Binder design against a bacterial dual specificity protein phosphatase family protein

Target sequence: MGSVLNVAEEVEVSPPNLKYHKIPLRDGIPIPPERMREALEWIREHIVREKVLVACHYGVGRSASIIIGYLCSIGFGYQEALDFVSSKRAGVNPIPGLEETIRKSFNHT

Starting minibinder, 64 residues: MSELRKELLSVFINAFKDNKEIKEEIEDLLMSASEEELKKYKGMLETMLKNPEAAEAFKKLEIS

Computed backbone of the complex, before any changes:
């Protein structure tokens, strides 16, 4: 495990000796497109060199939603991205409005 | 086992034979999947074959 992206506002502890970034998201509400873009840029920067853990408190909402967004950005359809995350984690429950958030995050130049 | 499961195992285990981590995960996934899940995973696996970035994501992205 080389890098950690913490996407939970309520989680305060950073792991020692790992690259770490926090994007504070509230559970159960839509992710702002700007925060999605910030997360995807961080993942993109680090995944070329090492494993990237995307984490929140429960592991099925916010973190899953960020990973779905990243997968869409590299060519997955939304359902394929959801299937990908579900193959690795039981109980995945994306945050509300995720497809629209993803679309907006790509459409802002 | 079903024809779809046999087909997916044959194609994708061989396609990823040189990447032990991905191969083992795909094998476990396909052996445990329902028929309905097999249909869903086919598209995901095809994307991973066509797109090196997708295969890297499968290996390197972790969720917690």
């Amino acid at each position: 495990m080389g890098s950690v992206l913490n996407v939970a506002e309520e989680v305060e502890v950073s792991p020692p000796n790992l690259k770490y970034h926090k994007i504070p998201l509230r559970d159960g509400i839509p992710i702002p497109p700007e925060r999605m873009r910030e997360a995807l840029e961080w993942i993109r920067e680090h995944i070329v060199r090492e494993k990237v853990l995307v984490a929140c408190h429960y592991g099925v909402g916010r973190s899953a939603s960020i990973i779905i967004g990243y997968l869409c950005s590299i060519g997955f359809g939304y359902q394929e991205a959801l299937d990908f995350v579900s193959s690795k984690r039981a109980g995945v429950n994306p945050i509300p409005g995720l497809e629209e958030t993803i679309r907006k995050s790509f459409n802002h130049t | 086992m079903s024809e779809l499961r046999k087909e997916l195992l044959s194609v994708f285990i061989n396609a990823f034979k040189d990447n032990k981590e991905i191969k083992e995960e795909i094998e476990d996934l396909l052996m445990s999947a329902s028929e309905e899940e097999l249909k869903k995973y086919k598209g995901m696996l095809e994307t991973m074959l066509k797109n090196p970035e997708a295969a890297e994501a499968f290996k390197k992205l972790e969720i917690s």

Every structure and every effect on binding described here comes from computation, not experiment.

The first variant makes the swap F58Y in helix 4 of the starting binder, our initial reference. F58 rests against target F84 and K88, and its backbone hydrogen-bonds to K88. The swap is expected to leave affinity intact. Tyrosine keeps these contacts, and binder K60 gains one with target E50. The shared aromatic ring probably does the work, and the reference keeps F58.

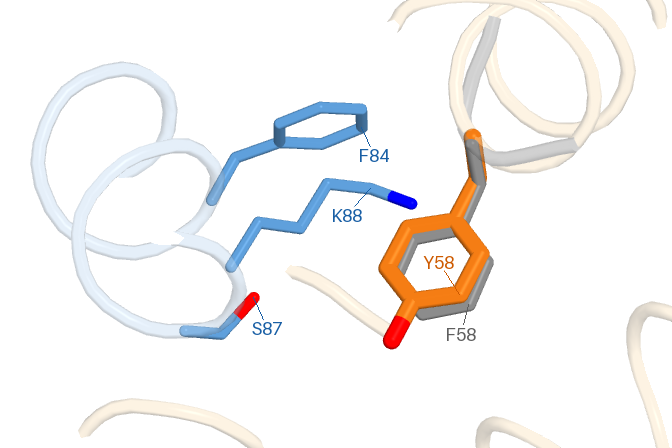
Binder F58Y beside target F84, S87 and K88, with the old side chain in gray, the new one in orange and target residues in blue. Dashes in these pictures mark polar contacts in a single prediction; the text goes by what most predictions agree on, which may be fewer bonds.

The next variant combines F58Q and K59Q, replacing that ring and a neighboring lysine that only grazes target K51. The complex is likely far looser than with the reference. The binder can no longer be placed with confidence, so there are no new contacts to read. Losing the ring is a plausible cause, but the swaps are not separated, and neither is kept.

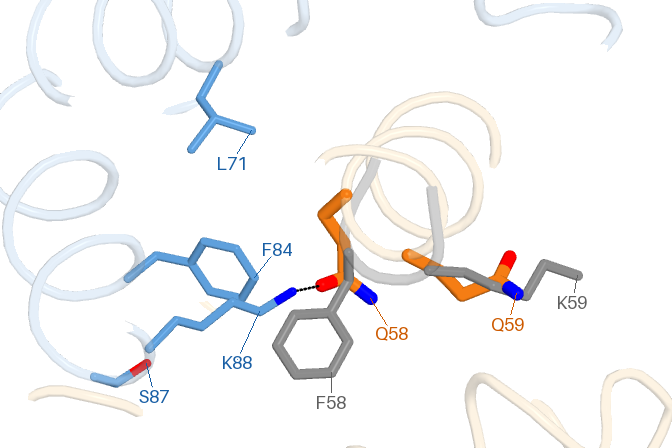
Binder F58Q and K59Q with target L71, F84, S87 and K88.

Y41V, in helix 3, replaces a tyrosine that lies against target S87. This binder likely holds more loosely than the reference. Valine finds no stable contact, and binder L29 also loses S87, although binder K60 picks up target E50. The short side chain probably cannot reach across, so Y41 stays.

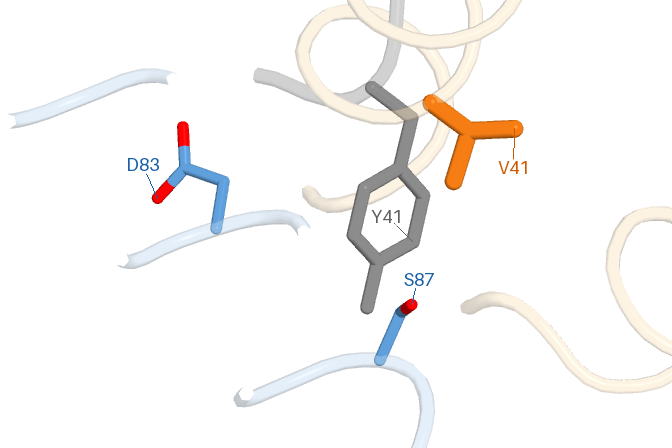
Binder Y41V near target D83 and S87.

T47V and S64I come together. In helix 3, T47 touches target F76 and hydrogen-bonds to E80, while S64 ends the binder's strand with backbone hydrogen bonds to target V54, C56 and S63. With both swaps introduced, predicted affinity holds steady. V47 keeps target F76 but loses the hydrogen bond, and I64 retains the backbone bonds while adding target L53. A loss and a gain may cancel, or both may be minor. The reference is unchanged.

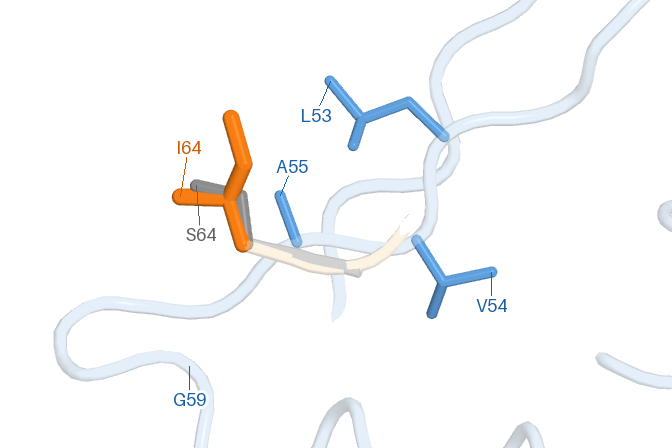
Binder S64I with target L53, V54, A55 and G59.

T47E is paired with E62F. T47 again starts against target F76 and E80. On the binder's strand, E62 forms a salt bridge with target K51, touches L53 and pairs its backbone with V52 and V54. In silico, these swaps should not alter affinity. E47 keeps only target F76, while F62 lies against target K51 and L53 with the backbone pairing intact. Binder E21 also loses its bridge to K51, and binder L61 gains target I67. Added packing may offset the lost charge pairs. Neither swap is adopted.

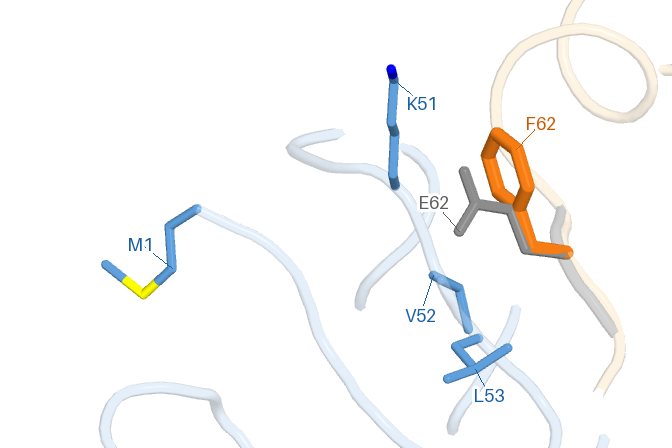
Binder E62F with target M1, K51, V52 and L53.

Next come E25M in helix 2 and K40R in helix 3. E25 forms a salt bridge with target K88, and K40 leans on target D83. The sequence containing both is predicted to bind more tightly, and it becomes the reference. M25 only brushes K88, but R40 adds a salt bridge to D83, and the backbone of binder L61 now hydrogen-bonds to K88. Arginine's flat, charged head suits a carboxylate and may explain the gain, though either swap could contribute.

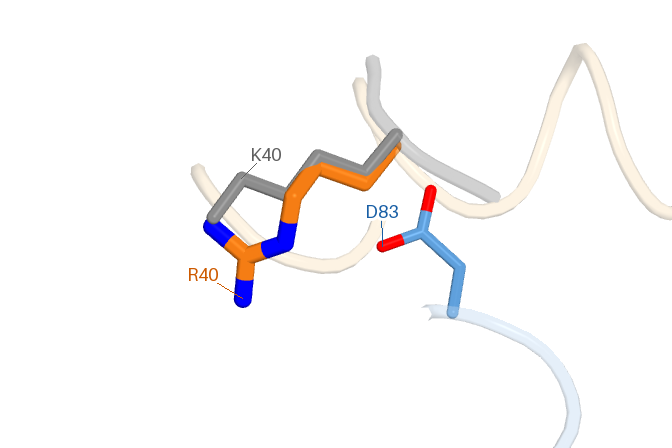
Binder K40R beside target D83.

L61Q and S64Y both alter the strand. L61 sits against target I47 and Y70, and S64, besides its backbone bonds, touches target L53 in this reference. The pair is expected to lower affinity greatly. No reliable bound arrangement emerges. A polar amide may be a poor match for leucine's hydrophobic site, or tyrosine may crowd the strand's end. Both are dropped.

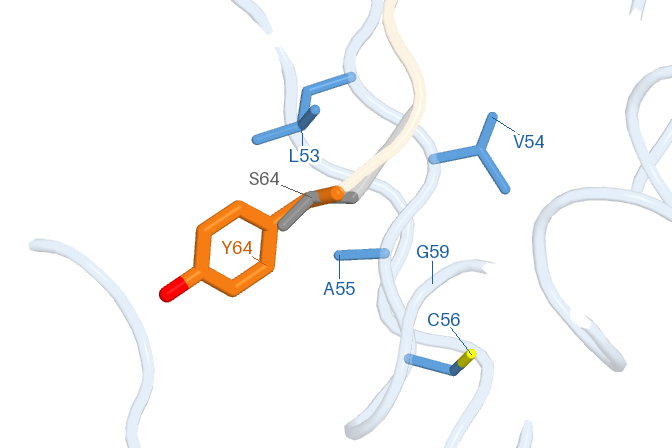
Binder S64Y with target L53, V54, A55, C56 and G59.

R40Y replaces the arginine that lies against target D83 and pairs with its charge. The resulting complex is likely much looser than with the reference. Tyrosine still touches D83 but cannot form a salt bridge, and binder F58 loses its packing against target K88. This suggests that positive charge matters here more than contact alone, and R40 stays.

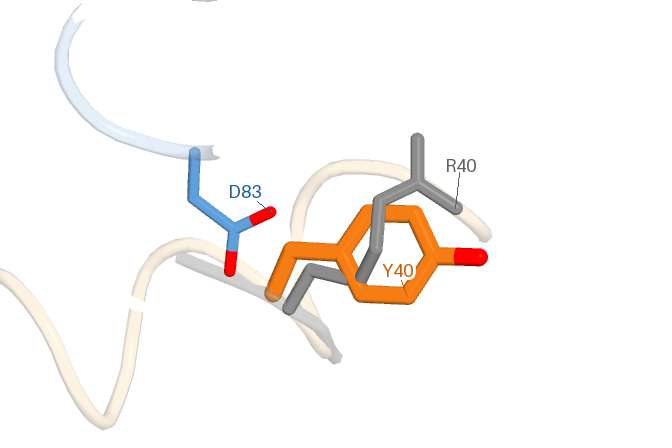
Binder R40Y beside target D83.

M25Y and S64V change a methionine that skims target K88 and the serine bonded through its backbone to target V54, C56 and S63. This binder likely holds far more loosely than the reference. Y25 reaches target F84 and hydrogen-bonds to S87, while V64 touches target L53 and A55 but loses the S63 bond. Binder M44 and K60 gain contacts, yet binder L29 and Y41 leave target S87, and binder E21 loses its salt bridge. The tyrosine may displace its neighbors, though its effect cannot be separated from the valine's. Neither is kept.

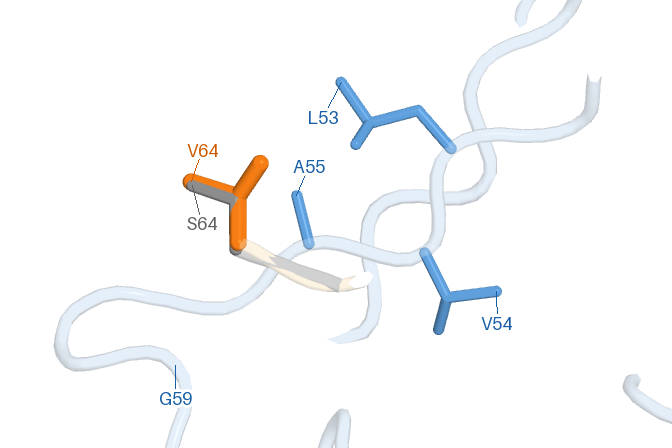
Binder S64V with target L53, V54, A55 and G59.

L29S in helix 2 comes with F58W. L29 rests on target S87, and F58 on target F84 and K88. With these swaps introduced, predicted affinity falls sharply. S29 makes no lasting contact, W58 keeps the old contacts and extends to S87, and binder E21 loses its bridge to target K51. Serine may be too small, tryptophan too bulky, or both. The reference stands.

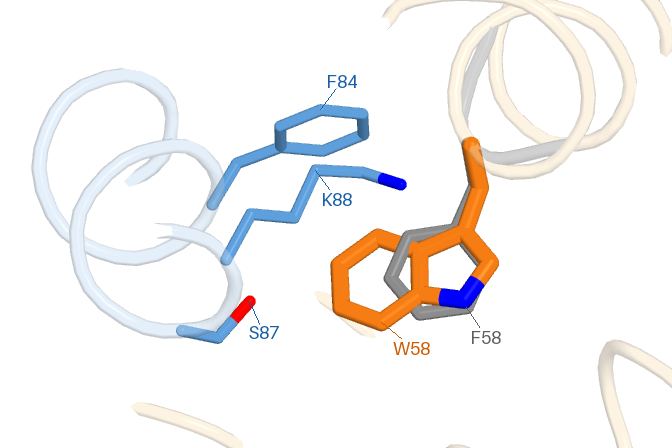
Binder F58W with target F84, S87 and K88.

I63V shortens a strand residue nestled among target S63, A64, I67 and R89. In silico, this should not alter affinity. Valine loses A64 but keeps the others, so a smaller branched hydrophobic side chain appears sufficient. The reference retains I63.

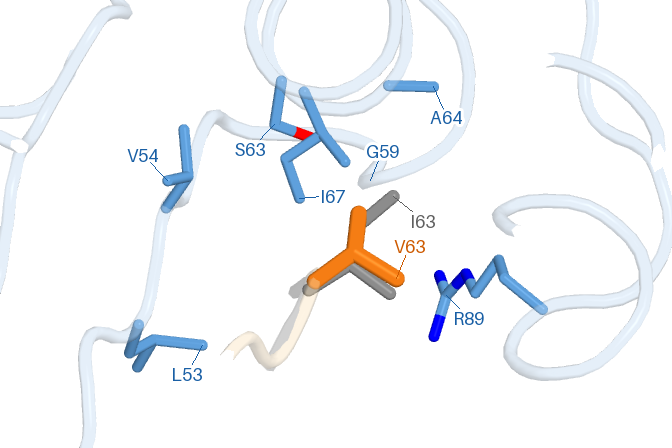
Binder I63V among target S63, A64, I67 and R89.

E21W, in helix 2, replaces a glutamate that forms a salt bridge with target K51. The sequence containing it is predicted to bind more loosely. Tryptophan settles on nothing in the target, so the charge pair is probably lost without compensation. E21 stays.

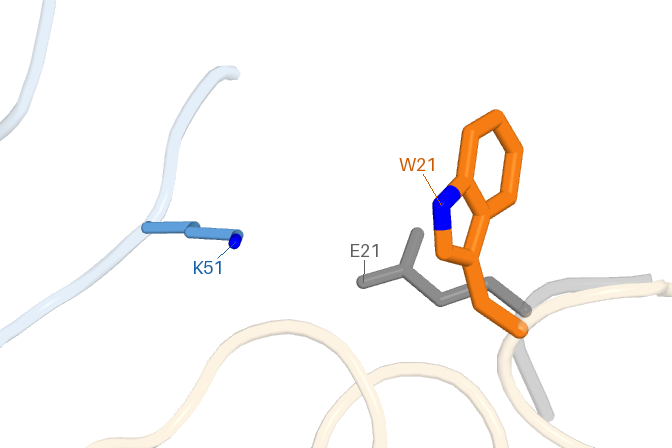
Binder E21W with target K51.

I63Q puts an amide in place of the isoleucine among target S63, A64, I67 and R89. It is expected to lower affinity. Glutamine hydrogen-bonds to target S63 and the backbone of G59 and still touches the others, while binder L61 gains target I67. The new bonds may not repay the cost of taking a polar group out of water. The swap is not kept.

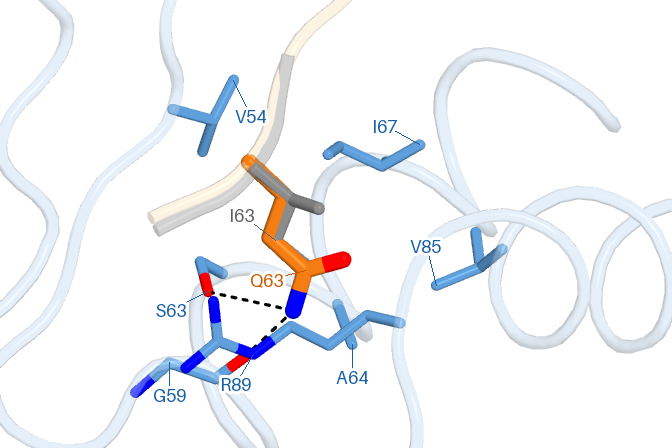
Binder I63Q among target G59, S63, A64, I67 and R89.

T47I replaces the helix 3 threonine that touches target F76 and hydrogen-bonds to E80. The complex is likely tighter than with the reference, and this variant takes its place. Isoleucine gives up the hydrogen bond but lies against both F76 and E80, and binder K60 gains target E50. Broader packing is the probable reason, since valine and glutamate here reach only F76.

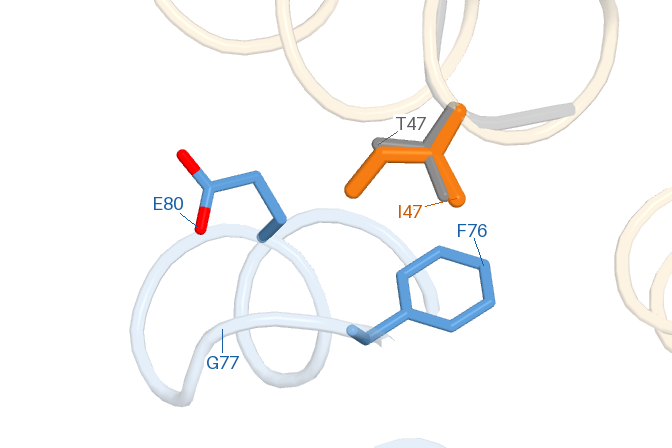
Binder T47I with target F76, G77 and E80.

L29I and F58Y change the leucine on target S87 and the ring on target F84 and K88. This binder likely holds more loosely than the new reference. I29 hardly reaches S87, Y58 keeps the ring's contacts and adds a hydrogen bond to S87, and binder K60 loses target E50. F58Y alone is neutral in the starting design, which points to L29I, although the background now differs. Neither is adopted.

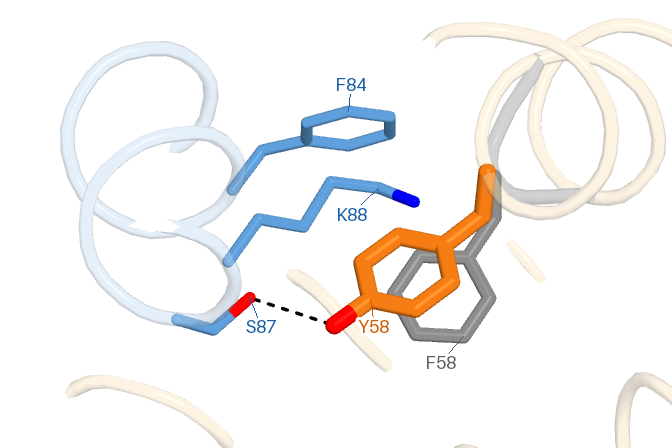
Binder F58Y with target F84, S87 and K88.

I63H and S64L alter the end of the strand, where I63 sits among target S63, A64, I67 and R89 and S64 supplies backbone hydrogen bonds. With both introduced, predicted affinity drops steeply. H63 adds target V85 and a hydrogen bond to the G59 backbone, and L64 adds target L53. Binder L61 gains target I67, but binder E62 loses its K51 bridge and L53 contact, and binder K60 loses target E50. The new side chains may disturb their neighbors, and histidine may pay a burial cost as glutamine seems to. Both are dropped.

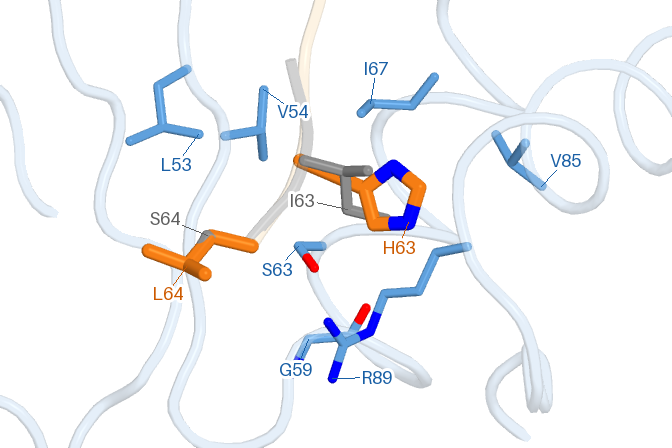
Binder I63H and S64L with target L53, G59, S63, I67, V85 and R89.

I63V is now made in the reference that carries T47I, with I63 still touching target S63, A64, I67 and R89. In silico, affinity should stay about the same. Again only the A64 contact disappears, which suggests that it is dispensable. I63 remains.

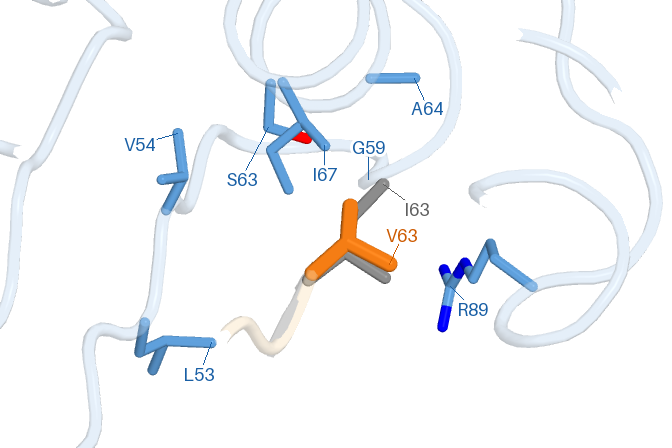
Binder I63V with target S63, A64, I67 and R89.

I47M replaces the binder isoleucine lying against target F76 and E80. The sequence containing it is predicted to bind more loosely. Methionine keeps F76 but trades E80 for target G75. Its flexible, unbranched chain probably fits this spot less snugly, so isoleucine stays.

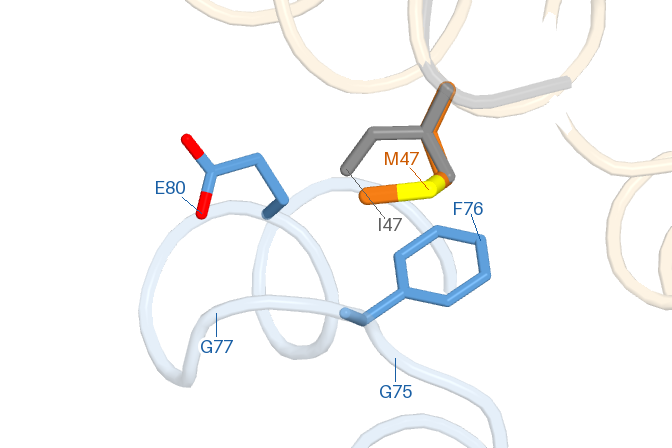
Binder I47M with target G75, F76, G77 and E80.

The best design overall carries E25M, K40R and T47I. It is predicted to bind far more tightly than the starting binder, and its interface is modelled with confidence.

Final sequence: MSELRKELLSVFINAFKDNKEIKEMIEDLLMSASEEELKRYKGMLEIMLKNPEAAEAFKKLEIS

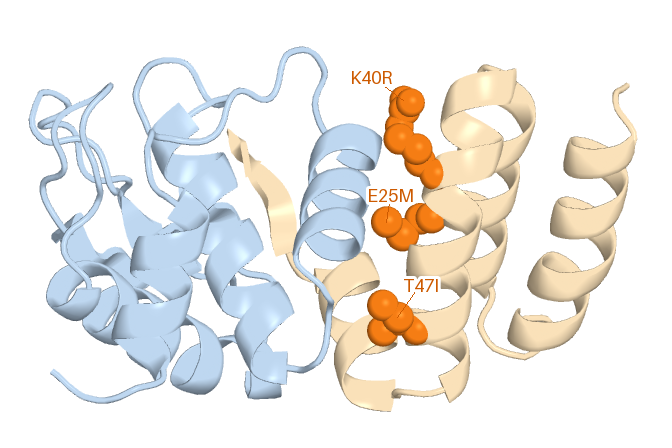
The whole final complex, with the target in pale blue, the binder in pale orange and side chains that differ from the start as orange spheres.

The predictions favor a binder whose residues 60 to 64 pair their backbone with target V52, V54 and C56. Along this stretch, they favor keeping leucine at 61 against target I47 and Y70, and isoleucine or valine at 63 against target I67. Phenylalanine at 62 and isoleucine at 64 are tolerated in paired swaps, whereas every variant with a polar side chain at 61 or 63 fares worse.

On the binder's helices, the predictions favor arginine at 40 opposite target D83, glutamate at 21 opposite target K51, isoleucine at 47 against target F76 and E80, and phenylalanine, or perhaps tyrosine, at 58 against target F84 and K88. Binder L29 and Y41 are best left against target S87, while methionine at 25 is carried along without a separate test. The things to avoid are large aromatics at 21 and 40, side chains at 29 and 41 that fall short of the target, and new contacts that come at the expense of established ones.